Editing a nanobody against a Burkholderiaceae response regulator

The target was a response regulator transcription factor from Burkholderiaceae, possibly just one domain of it. The modelled site centred on a helical stretch mixing acidic and hydrophobic side chains, with loops on either side.

Target sequence: MIGGPVKVVVADDHPFIILGILKAIKGAEIDVVGTANSPAELFKLLEHCPCHVILTDYSMPNGKSVTGWEFLATLSSAYPSIPTIVYTEFYDPFLVGSLRLKGIRGLVSKRDEVDELKDAILQVANGQPYLSPLVHDAAEIFLVMPEFRPFLGLTRRQMEVVGLMLCGCSVSETAKLLRRSVNTVSAQRSEACRRLGFASESEVYRFAVTHRLRLDHTLPGIEGGCRQPAPFARFHRPETRHQF

The binder was a 126-residue nanobody, numbered here sequentially rather than by an antibody scheme.

Starting sequence: DVQLVESGGGLVQAGGSLRLSCAASGFTFSDSNLYWGRQAPGKGREWVSGIFSYVGFTAYASSVKGRFTISRDNAKNTLYLQMNNLKPEDTALYYCVKISMRPGSLYGSPGYTEYWGQGTQVTVSS

A model of the two together, with the target as the first chain:
């Protein structure tokens, strides 16, 4: 057990979200020792500010740095002794699967009760991994259901772009969200479809509707947000055999 | 600790209906993901349907979709499977299943524990 308060650094590119986080976790057990509004600010802060836990958003695209999975992978590699909790709007099984990184020890959905954050920080600081309820369901779906086994063959970046696609993000919205080129995102989506044995992205959407995956959240901090997936009613295609 | 007791099986003619129940105890029912599985004679266990607590998701194997409906009653700690338009190939021992997945399963050596009830026999005659 850590002697004294758990020292936490908080990163989110929405100052109002940071304010809400600070109010939710205040108390004698937790000391917020710094905040950052971008990946670059977070890395600079960590050079000079010791902490026990990093609490960060998944995507902070308002800065000039890469964000999303690549940001989190870089963070985990640069600070392997400091566990990270990701606080995210997403609980999509594909995005949750993409965040299986050594340094990511907690995932908390922004749609779960904000009280989850205090428990997450204290448990992760004590060496225990943490999943908030919506994320726990998503992780179980991803790991347990046979229909999701072919997706384990995707790269983490491919899982990420499929998850954002099912959130209703276009190629260009995904590129903006992740600070990744449009060509790279387009290639990743196409290759993911090919590896899954889908002839088109429409078949990925049909898979989501067939298994009642509802990915209808708007991403805070992206103008316009992600749109909900188009209804599959217009794609009366023959059933695609899942690769199991 | 975990107890899963299935009931409601029986002999039914093809085209008929049955409703299976699973009485559950030893865990927080309303927070749990629950499943129906089955095992036909001489075959392996197969997944039938699942219900997820927080995402509000229900899922079905393609062989039963449109005919079976999973539901739960949190006040009674009971899981249900309504089976309509039964076919001889639905003949099986039907199990209530709970999975205990720890958060570490996502981040490391995967591991979860499956709890299976003793099952209830469904026999569909032609």
């Amino acid at each position: 057990m850590i002697g004294g308060p758990v020292k936490v650094v908080v990163a989110d590119d929405h100052p109002f979200i940071i304010l809400g986080i600070l109010k939710a976790i205040k108390g004698a057990e937790i000391d917020v020792v710094g905040t950052a509004n971008s990946p670059a600010e977070l890395f600079k802060l960590l050079e000079h500010c010791p902490c026990h836990v990093i609490l960060t958003d998944y995507s902070m695209p308002n800065g000039k740095s890469v964000t999303g999975w690549e940001f989190l992978a870089t963070l985990s590699s640069a600070y392997p002794s400091i566990p990270t909790i990701v606080y995210t709007e997403f609980y999509d099984p594909f995005l949750v699967g993409s965040l299986r990184l050594k340094g990511i020890r907690g995932l908390v959905s922004k749609r779960d009760e904000v009280d989850e954050l205090k428990d997450a920080i204290l448990q992760v600081a004590n060496g225990q991994p943490y999943l908030s309820p919506l994320v726990h369901d998503a992780a179980e779906i991803f790991l347990v259901m046979p229909e999701f086994r072919p997706f384990l063959g995707l790269t983490r970046r491919q899982m990420e772009v499929v998850g954002l696609m099912l959130c209703g993000c276009s190629v260009s919205e995904t590129a903006k969200l992740l600070r990744r080129s449009v060509n790279t995102v387009s290639a990743q989506r196409s290759e993911a479809c090919r590896r899954l044995g889908f002839a088109s992205e429409s078949e990925v959407y049909r898979f989501a509707v067939t298994h009642r995956l509802r990915l209808d959240h708007t991403l805070p901090g992206i103008e316009g947000g992600c749109r909900q997936p188009a209804p599959f009613a217009r794609f009366h295609r023959p059933e695609t055999r899942h690769q199991f | 600790d975990v107890q899963l007791v299935e009931s409601g099986g029986g002999l039914v003619q093809a085209g008929g209906s049955l409703r299976l129940s699973c009485a559950a105890s030893g865990f927080t029912f309303s927070d749990s993901n629950l499943y129906w599985g089955r095992q036909a004679p001489g075959k392996g266990r197969e997944w039938v349907s699942g219900i997820f607590s927080y995402v509000g998701f229900t899922a079905y194997a393609s062989s039963v979709k449109g005919r079976f409906t999973i539901s739960r009653d949190n006040a009674k700690n009971t899981l249900y499977l309504q089976m309509n338009n039964l076919k001889p190939e639905d003949t099986a021992l039907y199990y209530c299943v709970k999975i205990s997945m720890r958060p570490g399963s996502l981040y490391g050596s995967p591991g979860y524990t499956e709890y299976w009830g003793q099952g209830t026999q469904v026999t569909v005659s032609s």

Each trial edited the best binder so far, called the parent sequence, and was compared with it. All structures and binding effects here were computed, and only experiments could confirm them.

Trial 1. Y107S replaced a CDR3 tyrosine that lay against the target's Ile104, Arg105 and Pro129. Computed binding went down sharply, and the model could not place the binder reliably. Serine was probably too small to cover the loop surface that the ring had spanned.

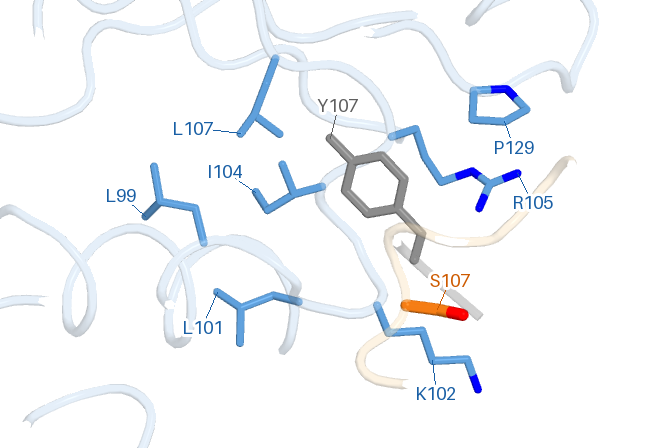
Y107S near target Ile104, Arg105 and Pro129, with the old side chain gray, the new one orange and target residues blue. Dashes in these pictures mark polar contacts in a single prediction; some don't hold up in repeat predictions, and the text doesn't count them.

Trial 2. P103I changed a CDR3 proline resting on target Pro129, Tyr130 and Leu131. The variant was inferior by the score. Isoleucine lost Tyr130, and as the binder shifted, its Phe57 left target His211, Arg212 and Leu213. Proline's rigid ring may have held the loop in a shape that another hydrophobic residue could not maintain.

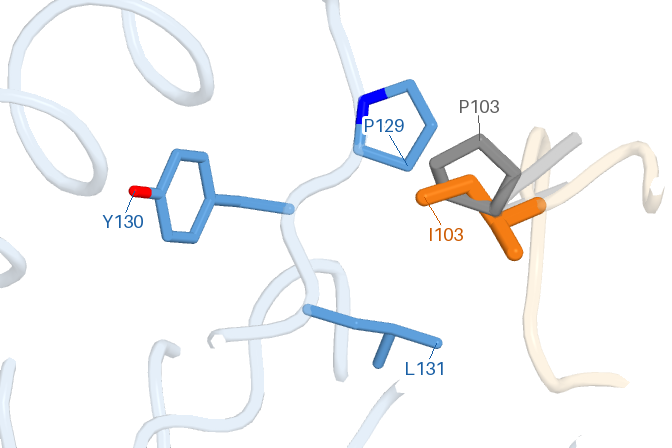
P103I beside target Pro129, Tyr130 and Leu131.

Trial 3. I99V, G111A and E114A came together in CDR3. Ile99 touched target Glu140 and Val144, while the other two had no lasting partners. Computed binding stayed about level, and the parent sequence was retained. Although the pose moved, valine kept both contacts and neither alanine made a steady one, which would fit the lack of effect.

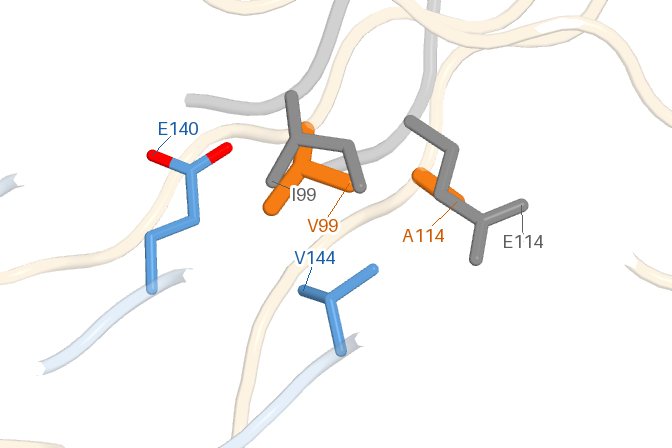
I99V and E114A, with target Glu140 and Val144.

Trial 4. Y54H, I99V and S109E were combined. In CDR2, Tyr54 lay against target Pro133, Leu134 and Asp137, hydrogen-bonding to Asp137 through its backbone. Ile99 touched target Glu140 and Val144, and Ser109 had no steady partner. This variant was superior by the score and became the parent sequence. In a shifted pose, His54 and Val99 kept the old contacts, His54 added a side-chain hydrogen bond to Asp137, and Glu109 formed a salt bridge with target Arg105. Either new polar interaction could have helped, but no variant separated them.

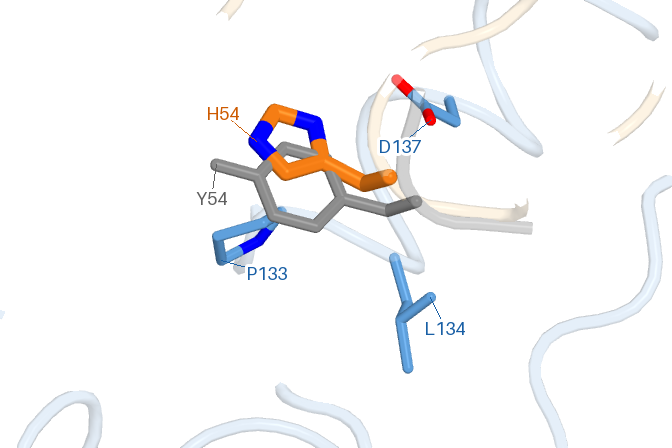
Y54H beside target Pro133, Leu134 and Asp137.

Trial 5. N33S shortened a CDR1 asparagine that hydrogen-bonded to target Asp137 and Glu140. Computed binding fell steeply, with no dependable pose. Asparagine's amide can donate two hydrogen bonds, and serine's shorter, single hydroxyl probably could not serve both acids.

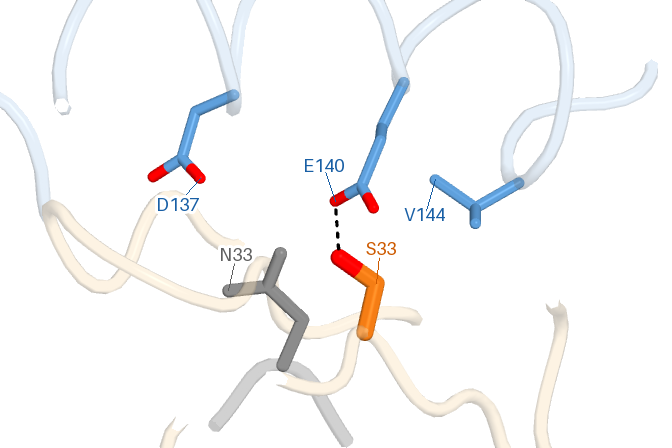
N33S near target Asp137, Glu140 and Val144.

Trial 6. F52I exchanged a CDR2 ring, which sat on target Ile141 and Met145, for a branched side chain. The result was far inferior by the score. Isoleucine touched target Asp137, Ile141 and Val144 in a shifted pose. Despite some new contacts elsewhere, the hydrogen bonds from binder Asn33 to Asp137 and binder Tyr35 to Glu140 disappeared. The flat ring may have set the spacing those bonds needed.

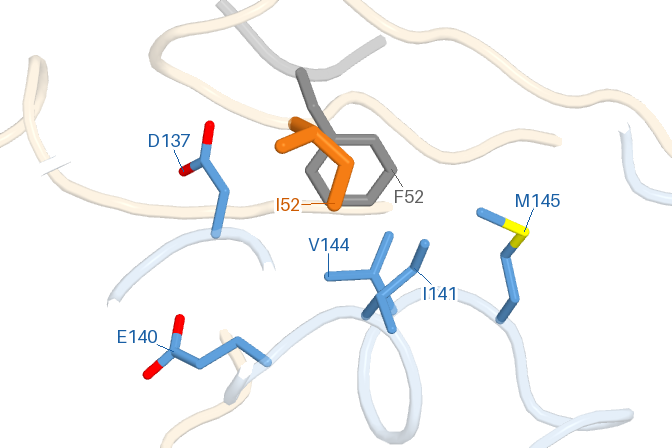
F52I among target Asp137, Ile141, Val144 and Met145.

Trial 7. S53G removed the side chain of a CDR2 serine that only grazed target Asp137. Computed binding went down a long way, and no reliable pose emerged. So light a contact did not explain the loss; glycine may instead have made the loop too flexible.

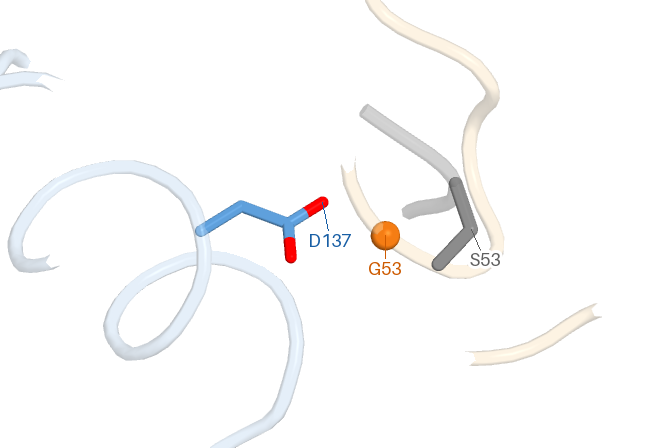
S53G near target Asp137, with the variant laid onto the parent's pose.

Trial 8. L106W enlarged a CDR3 leucine nestled among target Val96, Arg100, Leu131, Ala139 and Leu143. The two versions were about equal by the score, so leucine stayed. Tryptophan kept those partners, reached target Gly97 and Phe142, and made a backbone hydrogen bond to Arg100. Elsewhere, binder Lys65 came close to the like-charged target Arg212. The patch apparently had room for more bulk, without any net reward.

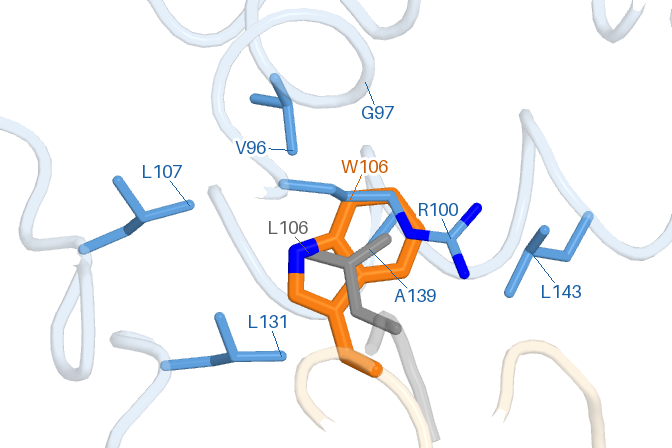
L106W among target Val96, Gly97, Arg100, Leu131, Ala139 and Leu143.

Trial 9. Y35R, F52P and S53G altered CDR1 and CDR2 together. Tyr35 hydrogen-bonded to target Glu140 and touched Val144, Phe52 covered target Ile141 and Met145, and Ser53 brushed target Asp137. The combination was far inferior by the score and could not be placed with confidence. S53G alone had done similar damage, so this said little about the arginine or proline individually.

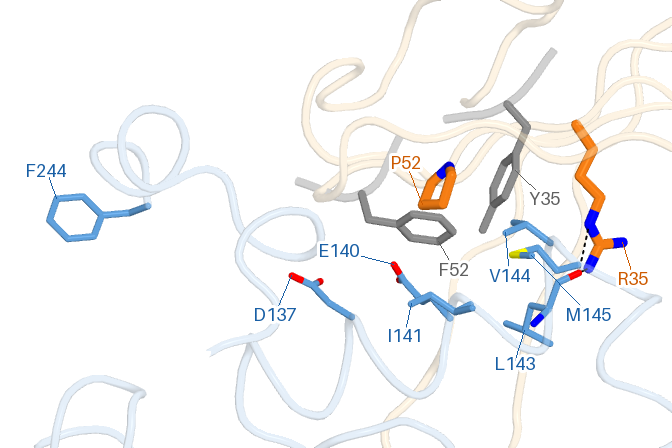
Y35R and F52P near target Glu140, Ile141, Val144 and Met145.

Trial 10. Y35H put a smaller ring where tyrosine met target Glu140 and Val144. Computed binding was essentially unchanged, and the edit was not carried forward. Histidine lost Val144 but kept the hydrogen bond to Glu140, while several other packing contacts rearranged. A ring able to donate that bond seemed sufficient.

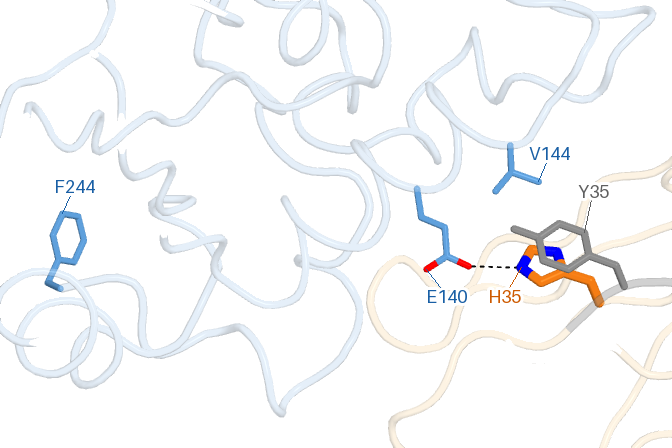
Y35H beside target Glu140 and Val144.

Trial 11. Y35M placed a flexible, nonpolar chain at the same position facing target Glu140 and Val144. Computed binding dropped heavily, leaving no trustworthy pose. Unlike tyrosine and histidine, methionine offered neither a ring nor a side-chain hydrogen-bond donor, and either absence could have mattered.

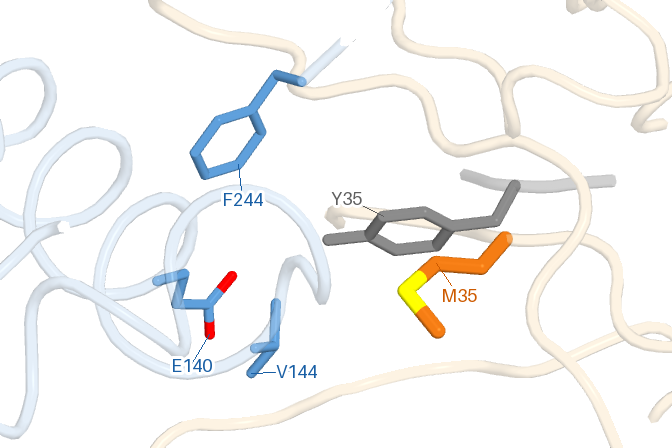
Y35M beside target Glu140 and Val144.

Trial 12. M101N replaced a CDR3 methionine that stretched across target His136, Ala139 and Glu140, with a backbone hydrogen bond to His136. By the score, the variant was much inferior. Asparagine merely skimmed His136, and binder Pro103 lost target Pro129 and Tyr130. The long nonpolar chain had probably helped seat this whole stretch of CDR3.

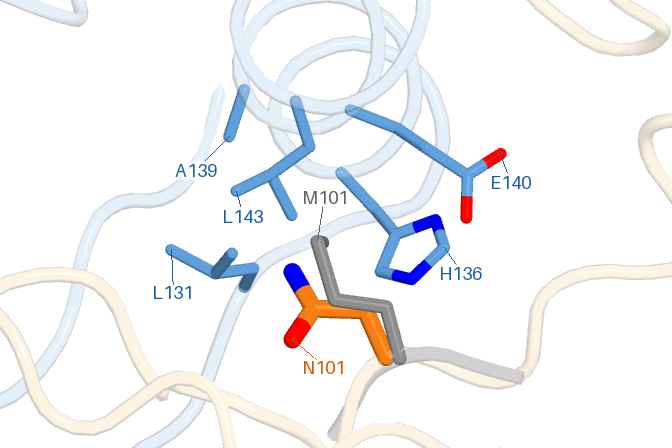
M101N near target His136, Ala139 and Glu140.

Trial 13. N33D turned the amide bonded to target Asp137 and Glu140 into a carboxylate. Computed binding went down markedly, and the model settled on no convincing pose. Aspartate kept the size but likely brought repulsion where there had been hydrogen bonds. Together with N33S, this suggested that both reach and donor ability mattered.

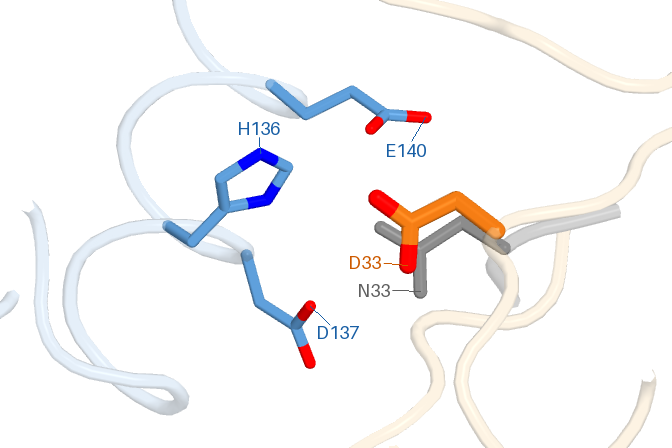
N33D near target Asp137 and Glu140, with the variant laid onto the parent's pose.

Trial 14. F52S substituted a small polar residue for the ring on target Ile141 and Met145. It proved far inferior by the score, and its placement was uncertain. Since isoleucine had also fared badly, the position appeared to need aromatic size and shape as well as hydrophobicity.

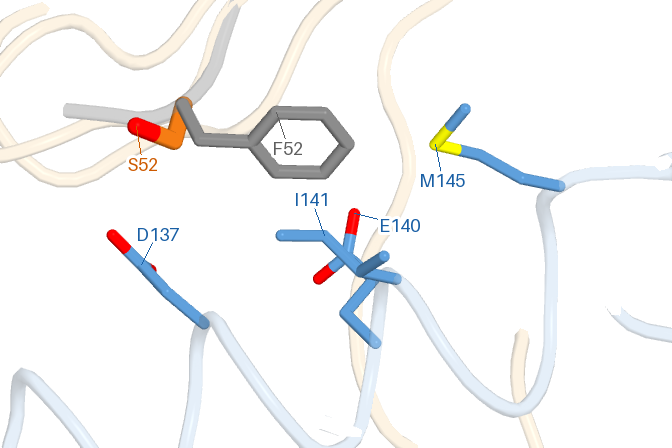
F52S near target Ile141 and Met145, with the variant laid onto the parent's pose.

Trial 15. V55T swapped a methyl for a hydroxyl in CDR2, where valine touched target Tyr91, Leu134 and Asp137 and made a backbone hydrogen bond to Asp137. Computed binding went up, and the variant became the parent sequence. Threonine preserved those contacts and added a side-chain hydrogen bond to Asp137, which binder Phe52 also touched in the shifted pose. The gain plausibly came from giving the acid another donor while keeping valine's shape.

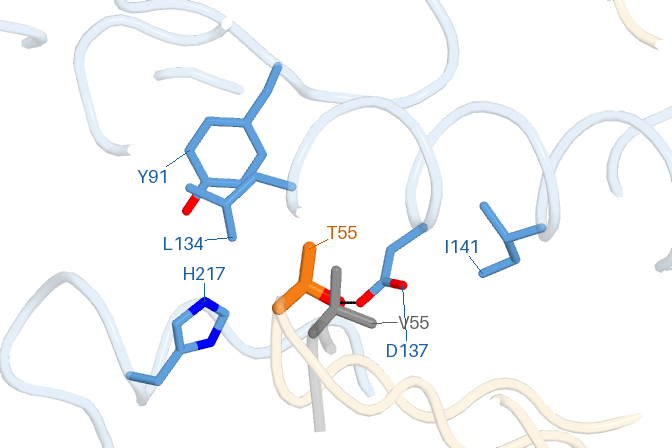
V55T among target Tyr91, Leu134 and Asp137.

Trial 16. P103L, G104D and L106P rewrote part of CDR3. Pro103 rested on target Pro129, Tyr130 and Leu131, Gly104 just reached Pro129, and Leu106 lay among target Arg100, Leu131, Ala139 and Leu143. The variant was inferior by the score and was set aside. Leu103 missed Tyr130, as isoleucine had, and neither Asp104 nor Pro106 held a steady contact. The pose moved, and binder Met101 lost its backbone bond to target His136. Lost packing and a reshaped loop were likely causes, though no single edit could be blamed.

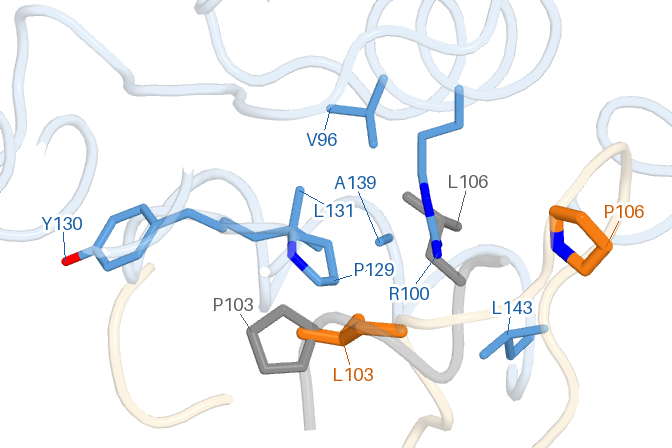
P103L and L106P near target Arg100, Pro129, Tyr130, Leu131 and Leu143.

The best design overall came from trial 15 and carried Y54H, V55T, I99V and S109E. It was superior to the starting sequence by the score, with a moderately confident predicted interface. The Glu109 salt bridge persisted, but His54 no longer showed its side-chain hydrogen bond.

Final sequence: DVQLVESGGGLVQAGGSLRLSCAASGFTFSDSNLYWGRQAPGKGREWVSGIFSHTGFTAYASSVKGRFTISRDNAKNTLYLQMNNLKPEDTALYYCVKVSMRPGSLYGEPGYTEYWGQGTQVTVSS

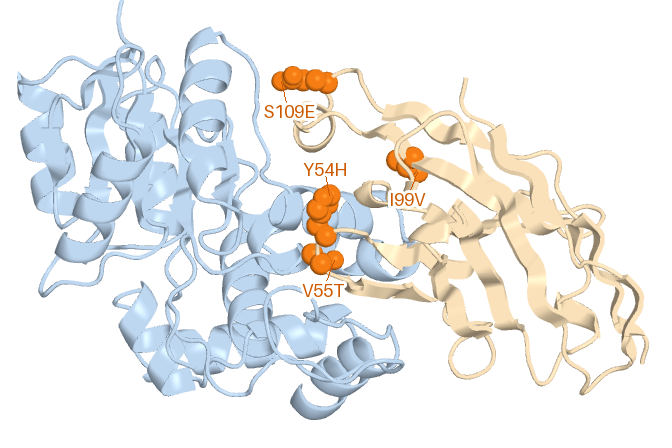
The final complex, with the target pale blue, the binder pale orange and side chains that differ from the start as orange spheres.

For this target, the predictions favored neutral hydrogen-bond donors facing its Asp137 and Glu140. On the binder, that meant asparagine at 33, tyrosine or histidine at 35, and threonine at 55. His54 and Glu109, the latter opposite target Arg105, were favored only as part of a combination with Val99.

Around those polar contacts, the predictions favored well-fitted packing from the binder: phenylalanine at 52 against target Ile141, methionine at 101 across target His136 and Ala139, proline at 103 on target Pro129 to Leu131, and tyrosine at 107 by target Ile104. Binder position 106 accepted leucine or tryptophan, and 99 appeared to accept isoleucine or valine.

The changes to avoid, by these predictions, were shrinking binder residues 52, 101 or 107, placing serine or an acid at 33, using methionine at 35, replacing Pro103 with a branched side chain, and putting glycine at 53.